Side-chain swaps in a nanobody directed at a Rap1a immunity protein domain

A largely helical surface that mixes aromatic rings with polar and acidic groups poses a twofold chemical problem. A binder has to cover the rings closely, yet any polar group it buries in doing so loses its water and needs a new partner. The site studied here, on a Rap1a immunity protein domain-containing protein from Hyphomicrobiales, was of this kind, and the binder was a nanobody (VHH) of 116 residues. All structures and binding effects were computed, and only experiment could confirm them.

Target sequence: MTAGVVMEKMKPKELYSYVYGIVEGMAYARFRKDTVAAGAKTETGMTCIYNWFFSGNGKSYADITAAFRKYPEHGPPVIVAALIKKKCGE

Starting nanobody: EVQLVESGGGLVQAGGSLRLFCAASGFDASRYTTAWLRQAPGKRREWVALIGRFGLTAYADSVKDRFTISRDNAKNTVSLQMNSLKPEDTAIYFCARFSSTDGPLWGQGTQVTVSS

Modelled complex:
Amino acid sequence: MTAGVVMEKMKPKELYSYVYGIVEGMAYARFRKDTVAAGAKTETGMTCIYNWFFSGNGKSYADITAAFRKYPEHGPPVIVAALIKKKCGE
Amino acid sequence: EVQLVESGGGLVQAGGSLRLFCAASGFDASRYTTAWLRQAPGKRREWVALIGRFGLTAYADSVKDRFTISRDNAKNTVSLQMNSLKPEDTAIYFCARFSSTDGPLWGQGTQVTVSS
């Protein structure tokens, strides 16, 4: 499912939950990756992702949906990953 | 009917402690991410802490090591223990539920006032 289809087909609450689910999954995956690499519980990457998403009174959500409109042929997880990489590294 | 109800707010002296509760009804809180957010007068809403599936927690830098979020699955309640409180912690505290399937659910908020 491409970003363009998501923006066309999903109602506002459905779209928010879909985006949140992608962000949550990436935050968890980042926690697991960082923890394995460090050999100890490492929360910094996950915390950066959640801080980005929940700070700014909805700005990050608006940036995500604007990117979905700009790149309608791409997969939503690819777009979100790129935004997270720009803000929080890999 | 699903809802979140916050309690435990009040007036407390700087350096003191307070425990907030978020009671969930109509759904199993352990299947969702529950977050605490706060909003001080004239400021943007900011996140404070969250607890997700399997008990994984995260904290904003401003409260790390002072606040602890936990979930009591038997009571379907999420708590926020707030220690070493500062006047800057004064805000309305909201609990919220997030998931990949259901839209966000918010409580009505509870006031926390920290006097110097």

Residues were numbered sequentially along each chain, without an antibody numbering scheme. In the starting model, the binder's Phe98 and Pro104 in CDR3, Trp47 in the framework and Leu50 in CDR2 together covered the target's Tyr16, Tyr20, Tyr50 and Phe54. The binder's Thr33 and Arg53 made polar contacts with target Glu24, while its CDR3 backbone hydrogen-bonded to target Ser17. Each step altered the current lead, meaning the best design up to that point, which was initially the starting nanobody.

1. Asp102Asn, in CDR3, likely made the binder neither tighter nor looser than the current lead. Both residues formed a backbone hydrogen bond to target Ser17, and the binder's Ser99 gained one as well. A bond made through the main chain needs no side-chain charge, which may explain the tolerance. The swap was not carried forward.

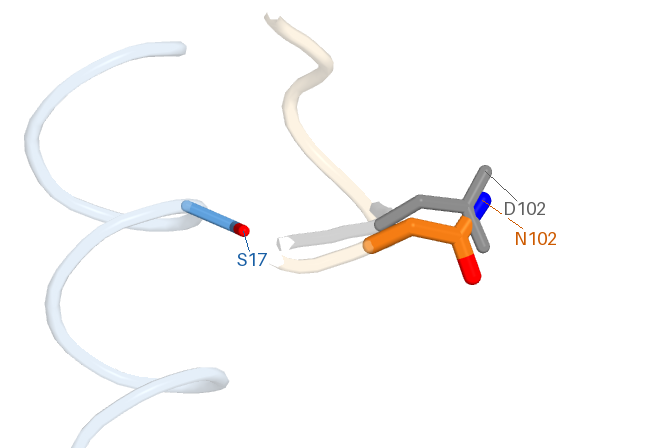
Asp102Asn beside target Ser17, with the old side chain in gray, the new one in orange and target residues in blue. Throughout, dashed lines are the polar contacts of just the one model drawn; a bond that most other predictions lack is treated as absent in the text.

2. Modelling of Ser99Asp, also in CDR3, placed it below the current lead. Serine had grazed target Ser17 and Tyr20, whereas aspartate grazed only Ser17, and the binder's Trp47 lost its hydrogen bond to target Asn51. The position may have suited a small, neutral side chain, since a carboxylate is costly to shield from water without a partner.

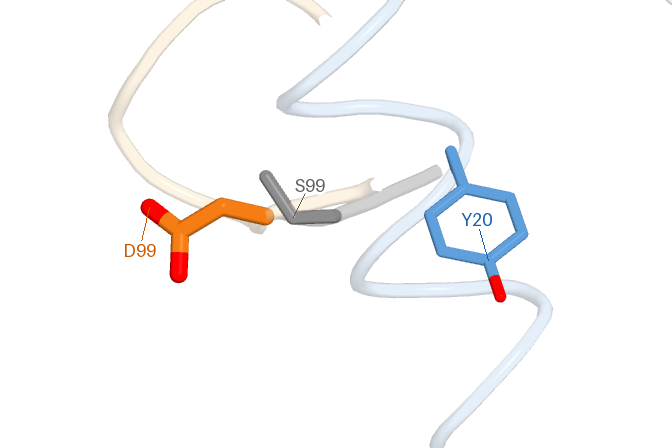
Ser99Asp with target Tyr20.

3. With Phe98Ile in CDR3, the target was predicted to be engaged less well than by the current lead. Phenylalanine had lain against target Tyr16, Tyr20 and Phe54, but isoleucine no longer reached Tyr16. The backbone bond to target Ser17 passed from the binder's Asp102 to Ser100, and the binder's own Phe54 gained contact with target Tyr28. The shorter, branched side chain probably fitted this aromatic cluster less well than the flat phenyl ring.

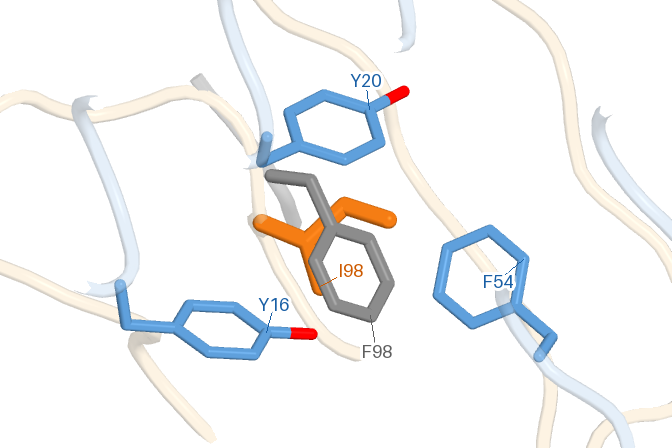
Phe98Ile among target Tyr16, Tyr20 and Phe54.

4. Predicted binding under Leu56Val in CDR2 together with Gly103Ser in CDR3 was preserved. Valine kept the leucine's contacts with target Tyr28, Phe31 and Met46, and the binder's Phe54 again met Tyr28. Serine gave up the glycine's backbone bond to target Ser17 and rested against Lys13. Both swaps may have been neutral, or their effects may have cancelled, and neither was kept.

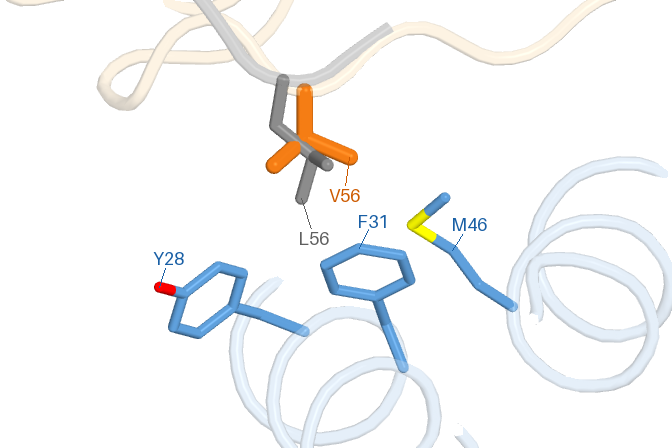
Leu56Val beside target Tyr28, Phe31 and Met46.

5. The computed affinity conferred by Leu50Phe, in CDR2, trailed that of the current lead. Both side chains lay against target Tyr50, so the contacts did not explain the decline. A rigid ring may have matched the available space less well than leucine.

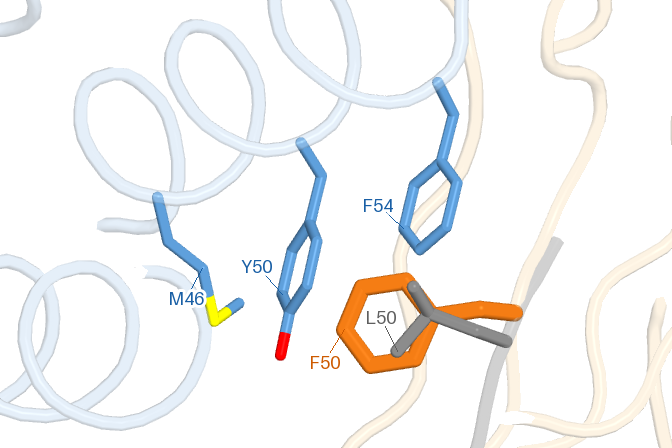
Leu50Phe near target Met46, Tyr50 and Phe54.

6. When the binder took on Leu50Val, its modelled engagement with the target was impaired. Contact with target Tyr50 again survived, leaving no evident cause. Since both a larger and a smaller hydrophobic residue had now fared worse, the position appeared to depend on leucine's particular length and shape.

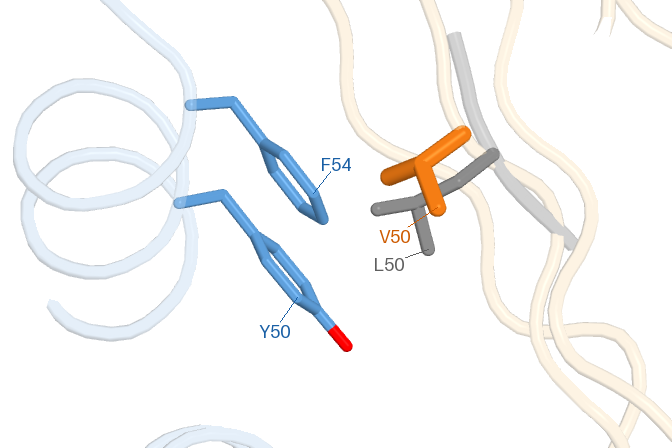
Leu50Val near target Tyr50 and Phe54.

7. Phe98Trp likely made the binder far looser than the current lead. The variant could not be placed reliably on the target, so its contacts were unknown. The bulkier indole may not have fitted where phenylalanine sat among target Tyr16, Tyr20 and Phe54. Together with the isoleucine result, this suggested a requirement for shape as well as hydrophobicity.

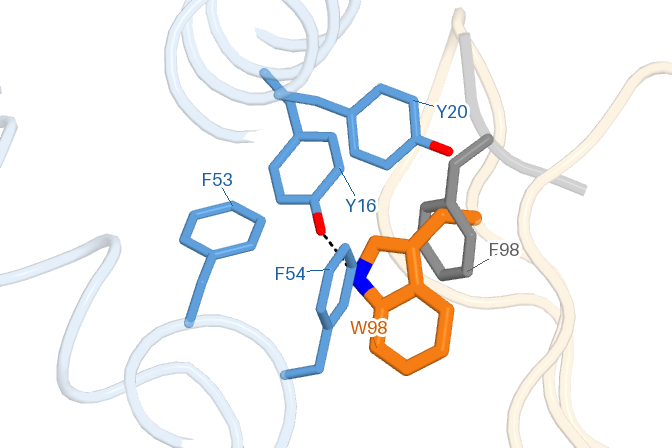
Phe98Trp with target Tyr16, Tyr20, Phe53 and Phe54.

8. The calculations put Leu50Trp below the current lead. Tryptophan retained the contact with target Tyr50 and extended to Met46, but the binder's Trp47 lost its hydrogen bond to target Asn51. The added bulk may have disturbed the neighboring fit, so that touching more of the target brought no benefit.

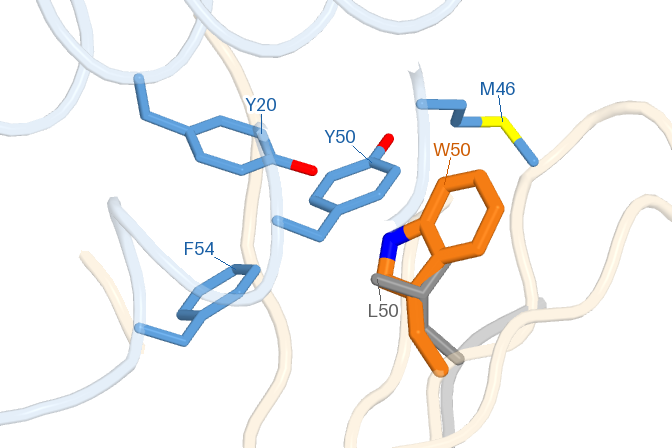
Leu50Trp with target Tyr20, Met46, Tyr50 and Phe54.

9. With Ser99Glu in place, the target was predicted to be engaged far less well than by the current lead. Glutamate pressed against target Tyr20, which serine had only brushed, but it brought its negative charge close to target Glu24. The binder's Asp102 also lost its backbone bond to target Ser17. Repulsion between the carboxylates plausibly explained why this longer acid fared even worse than aspartate.

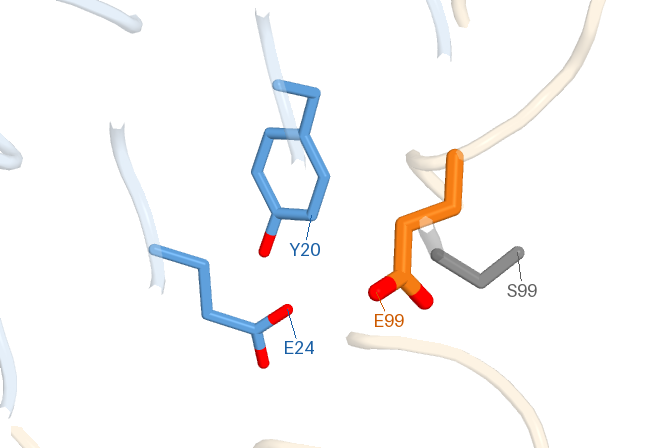
Ser99Glu near target Tyr20 and Glu24.

10. Modelled binding under Tyr59Met, at the edge of CDR2, combined with Phe98Trp was severely impaired. Tyr59 had made only marginal contact with target Thr47, and the variant yielded no dependable complex. Phe98Trp alone had been enough to produce such a result, so little could be learned about the methionine.

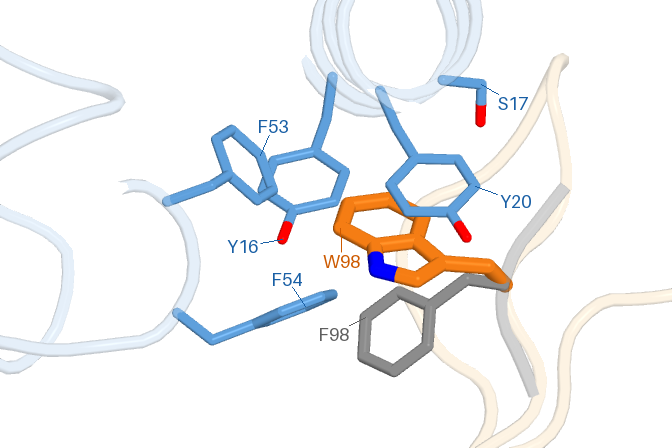
Phe98Trp, with the variant laid onto the earlier design's pose, among target Tyr16, Ser17, Tyr20, Phe53 and Phe54.

11. The predicted affinity conferred by Gly52Arg with Leu56Glu, both in CDR2, far exceeded that of the current lead. Glycine had made no stable contact, whereas arginine formed a salt bridge with target Glu24, lay against Tyr28 and hydrogen-bonded to Tyr50. Glutamate abandoned the leucine's packing with target Tyr28, Phe31 and Met46, and only skimmed Tyr28. In the framework, the binder's Leu37 met target Phe54, and Arg45 gained backbone hydrogen bonds with the target's loop at Gly56 and Asn57. The bonds from binder Thr33 to target Glu24 and from binder Trp47 to target Asn51 were lost. Arginine's flat, positive guanidinium group suits an acid flanked by tyrosines, but neither swap was tested alone, so the gain belonged to the pair. This variant became the current lead.

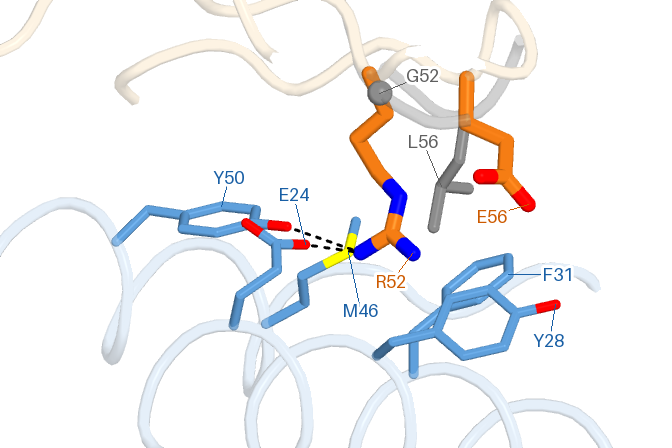
Gly52Arg and Leu56Glu with target Glu24, Tyr28, Phe31, Met46 and Tyr50.

12. When the binder took on Ser100Arg in CDR3, its expected engagement with the target was enhanced. Serine had lightly touched target Ser17, Tyr18, Tyr20 and Gly21, whereas arginine settled against Gly21. Glycine leaves an open patch on a helix, which the long side chain may have covered. No salt bridge was seen for this arginine, so the role of its charge was uncertain. The swap joined the previous pair in the current lead.

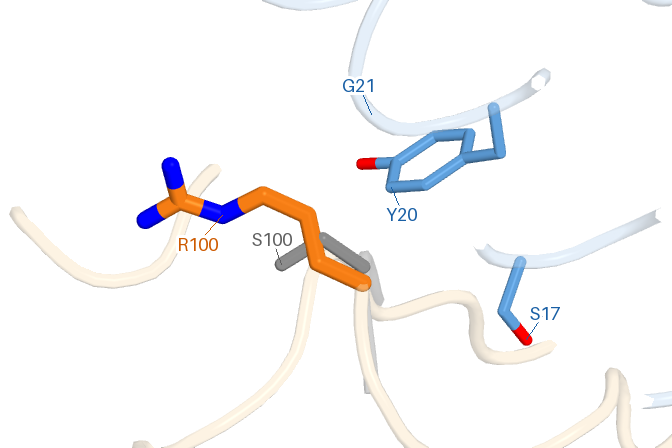
Ser100Arg beside target Ser17, Tyr20 and Gly21.

13. Leu50Pro likely made the binder far looser than the current lead, in which leucine now contacted both Tyr50 and Phe54 of the target. No trustworthy bound arrangement emerged. Proline lacks leucine's reach and has no backbone amide hydrogen, so it may have both removed packing and distorted the strand leading into CDR2.

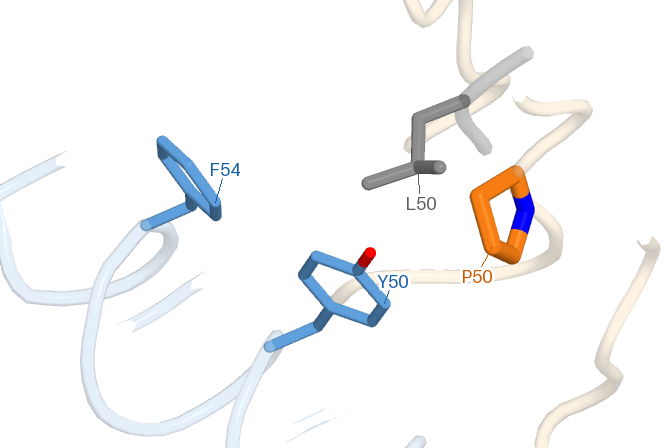
Leu50Pro near target Tyr50 and Phe54.

14. Modelling of Ser99Val with Thr101Met, both in CDR3, placed the pair far below the current lead. The original residues had only brushed target Ser17, and in the case of Ser99 also Tyr20. The variant's position on the target was too uncertain to assign contacts. Replacing small hydroxyl-bearing residues with larger hydrophobic ones may have crowded or reshaped the loop, although neither swap could be singled out.

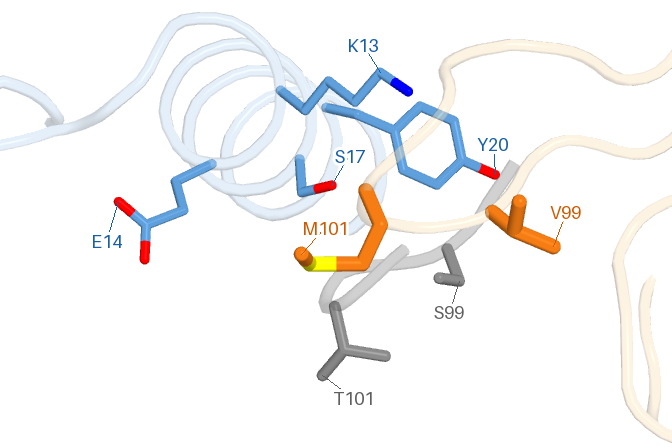
Ser99Val and Thr101Met with target Lys13, Glu14, Ser17 and Tyr20.

15. With Thr33Trp in CDR1 and Leu50Ile in CDR2, the target was predicted to be engaged far less well than by the current lead. Threonine had hydrogen-bonded to target Tyr20 and leucine had covered Tyr50 and Phe54, but the variant gave no credible binding geometry. Tryptophan removed a hydroxyl and added much bulk, while isoleucine moved a branch point at a position already sensitive to shape. Either or both could have been responsible.

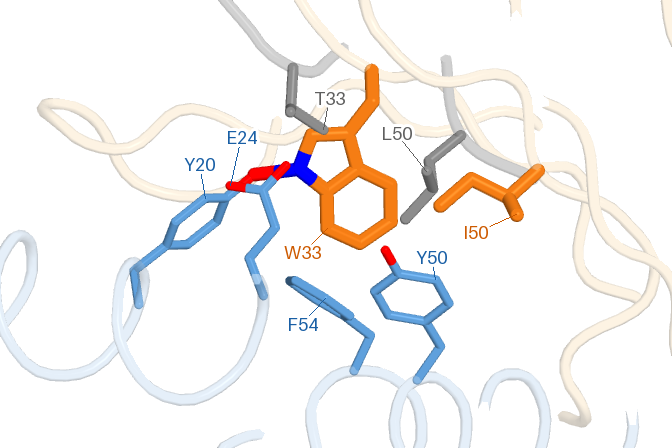
Thr33Trp and Leu50Ile with target Tyr20, Glu24, Tyr50 and Phe54.

16. Computed binding under Asp102Glu was preserved. The backbone hydrogen bond to target Ser17 persisted, as it had with asparagine, again suggesting that the main chain mattered more here than the side chain. The current lead was left unchanged.

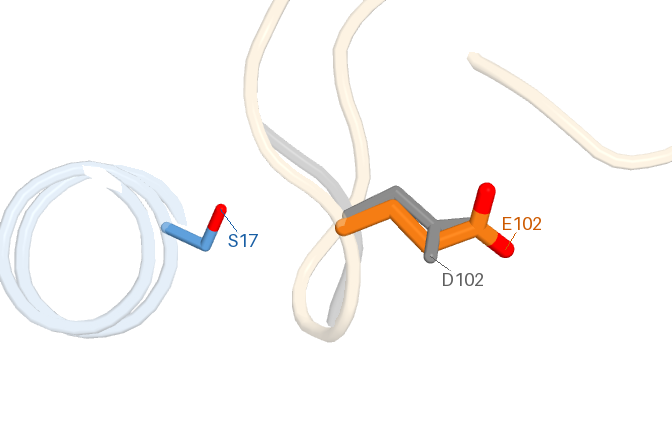
Asp102Glu beside target Ser17.

The best design overall was that of step 12, carrying Gly52Arg, Leu56Glu and Ser100Arg. It was predicted to bind far better than the starting nanobody, and its interface was modelled with confidence. In this model the binder's Arg52 lay against target Glu24 and Tyr28, although the salt bridge and hydrogen bond of step 11 were not evident. The binder's Lys64 formed a salt bridge with target Glu43.

Final nanobody: EVQLVESGGGLVQAGGSLRLFCAASGFDASRYTTAWLRQAPGKRREWVALIRRFGETAYADSVKDRFTISRDNAKNTVSLQMNSLKPEDTAIYFCARFSRTDGPLWGQGTQVTVSS

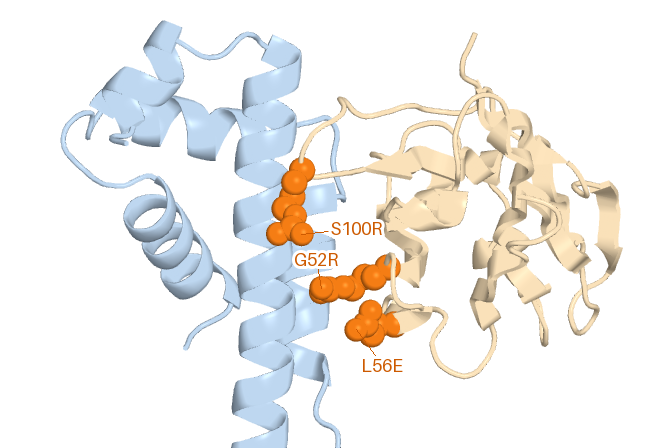
The whole final complex, with the target in pale blue, the binder in pale orange and the side chains that differ from the start as orange spheres.

Taken together, the predictions favored a closely fitted hydrophobic center. Phenylalanine at binder position 98 suited target Tyr16, Tyr20 and Phe54, and leucine at position 50 suited target Tyr50 and Phe54, with the binder's Leu37, Trp47 and Pro104 completing the cover. Around this center, they favored arginine at binder position 52 facing target Glu24 and Tyr28, tested only alongside glutamate at 56, and arginine at 100 over target Gly21. The best model also retained the hydrogen bond from binder Thr33 to target Tyr20, and backbone bonds from binder Arg45 to target Gly56 and from binder position 102 to target Ser17. Aspartate, asparagine and glutamate served about equally at 102. The predictions disfavored larger or smaller replacements at binder positions 50 and 98, and any acid in place of the small, neutral Ser99, especially one long enough to approach the target's Glu24.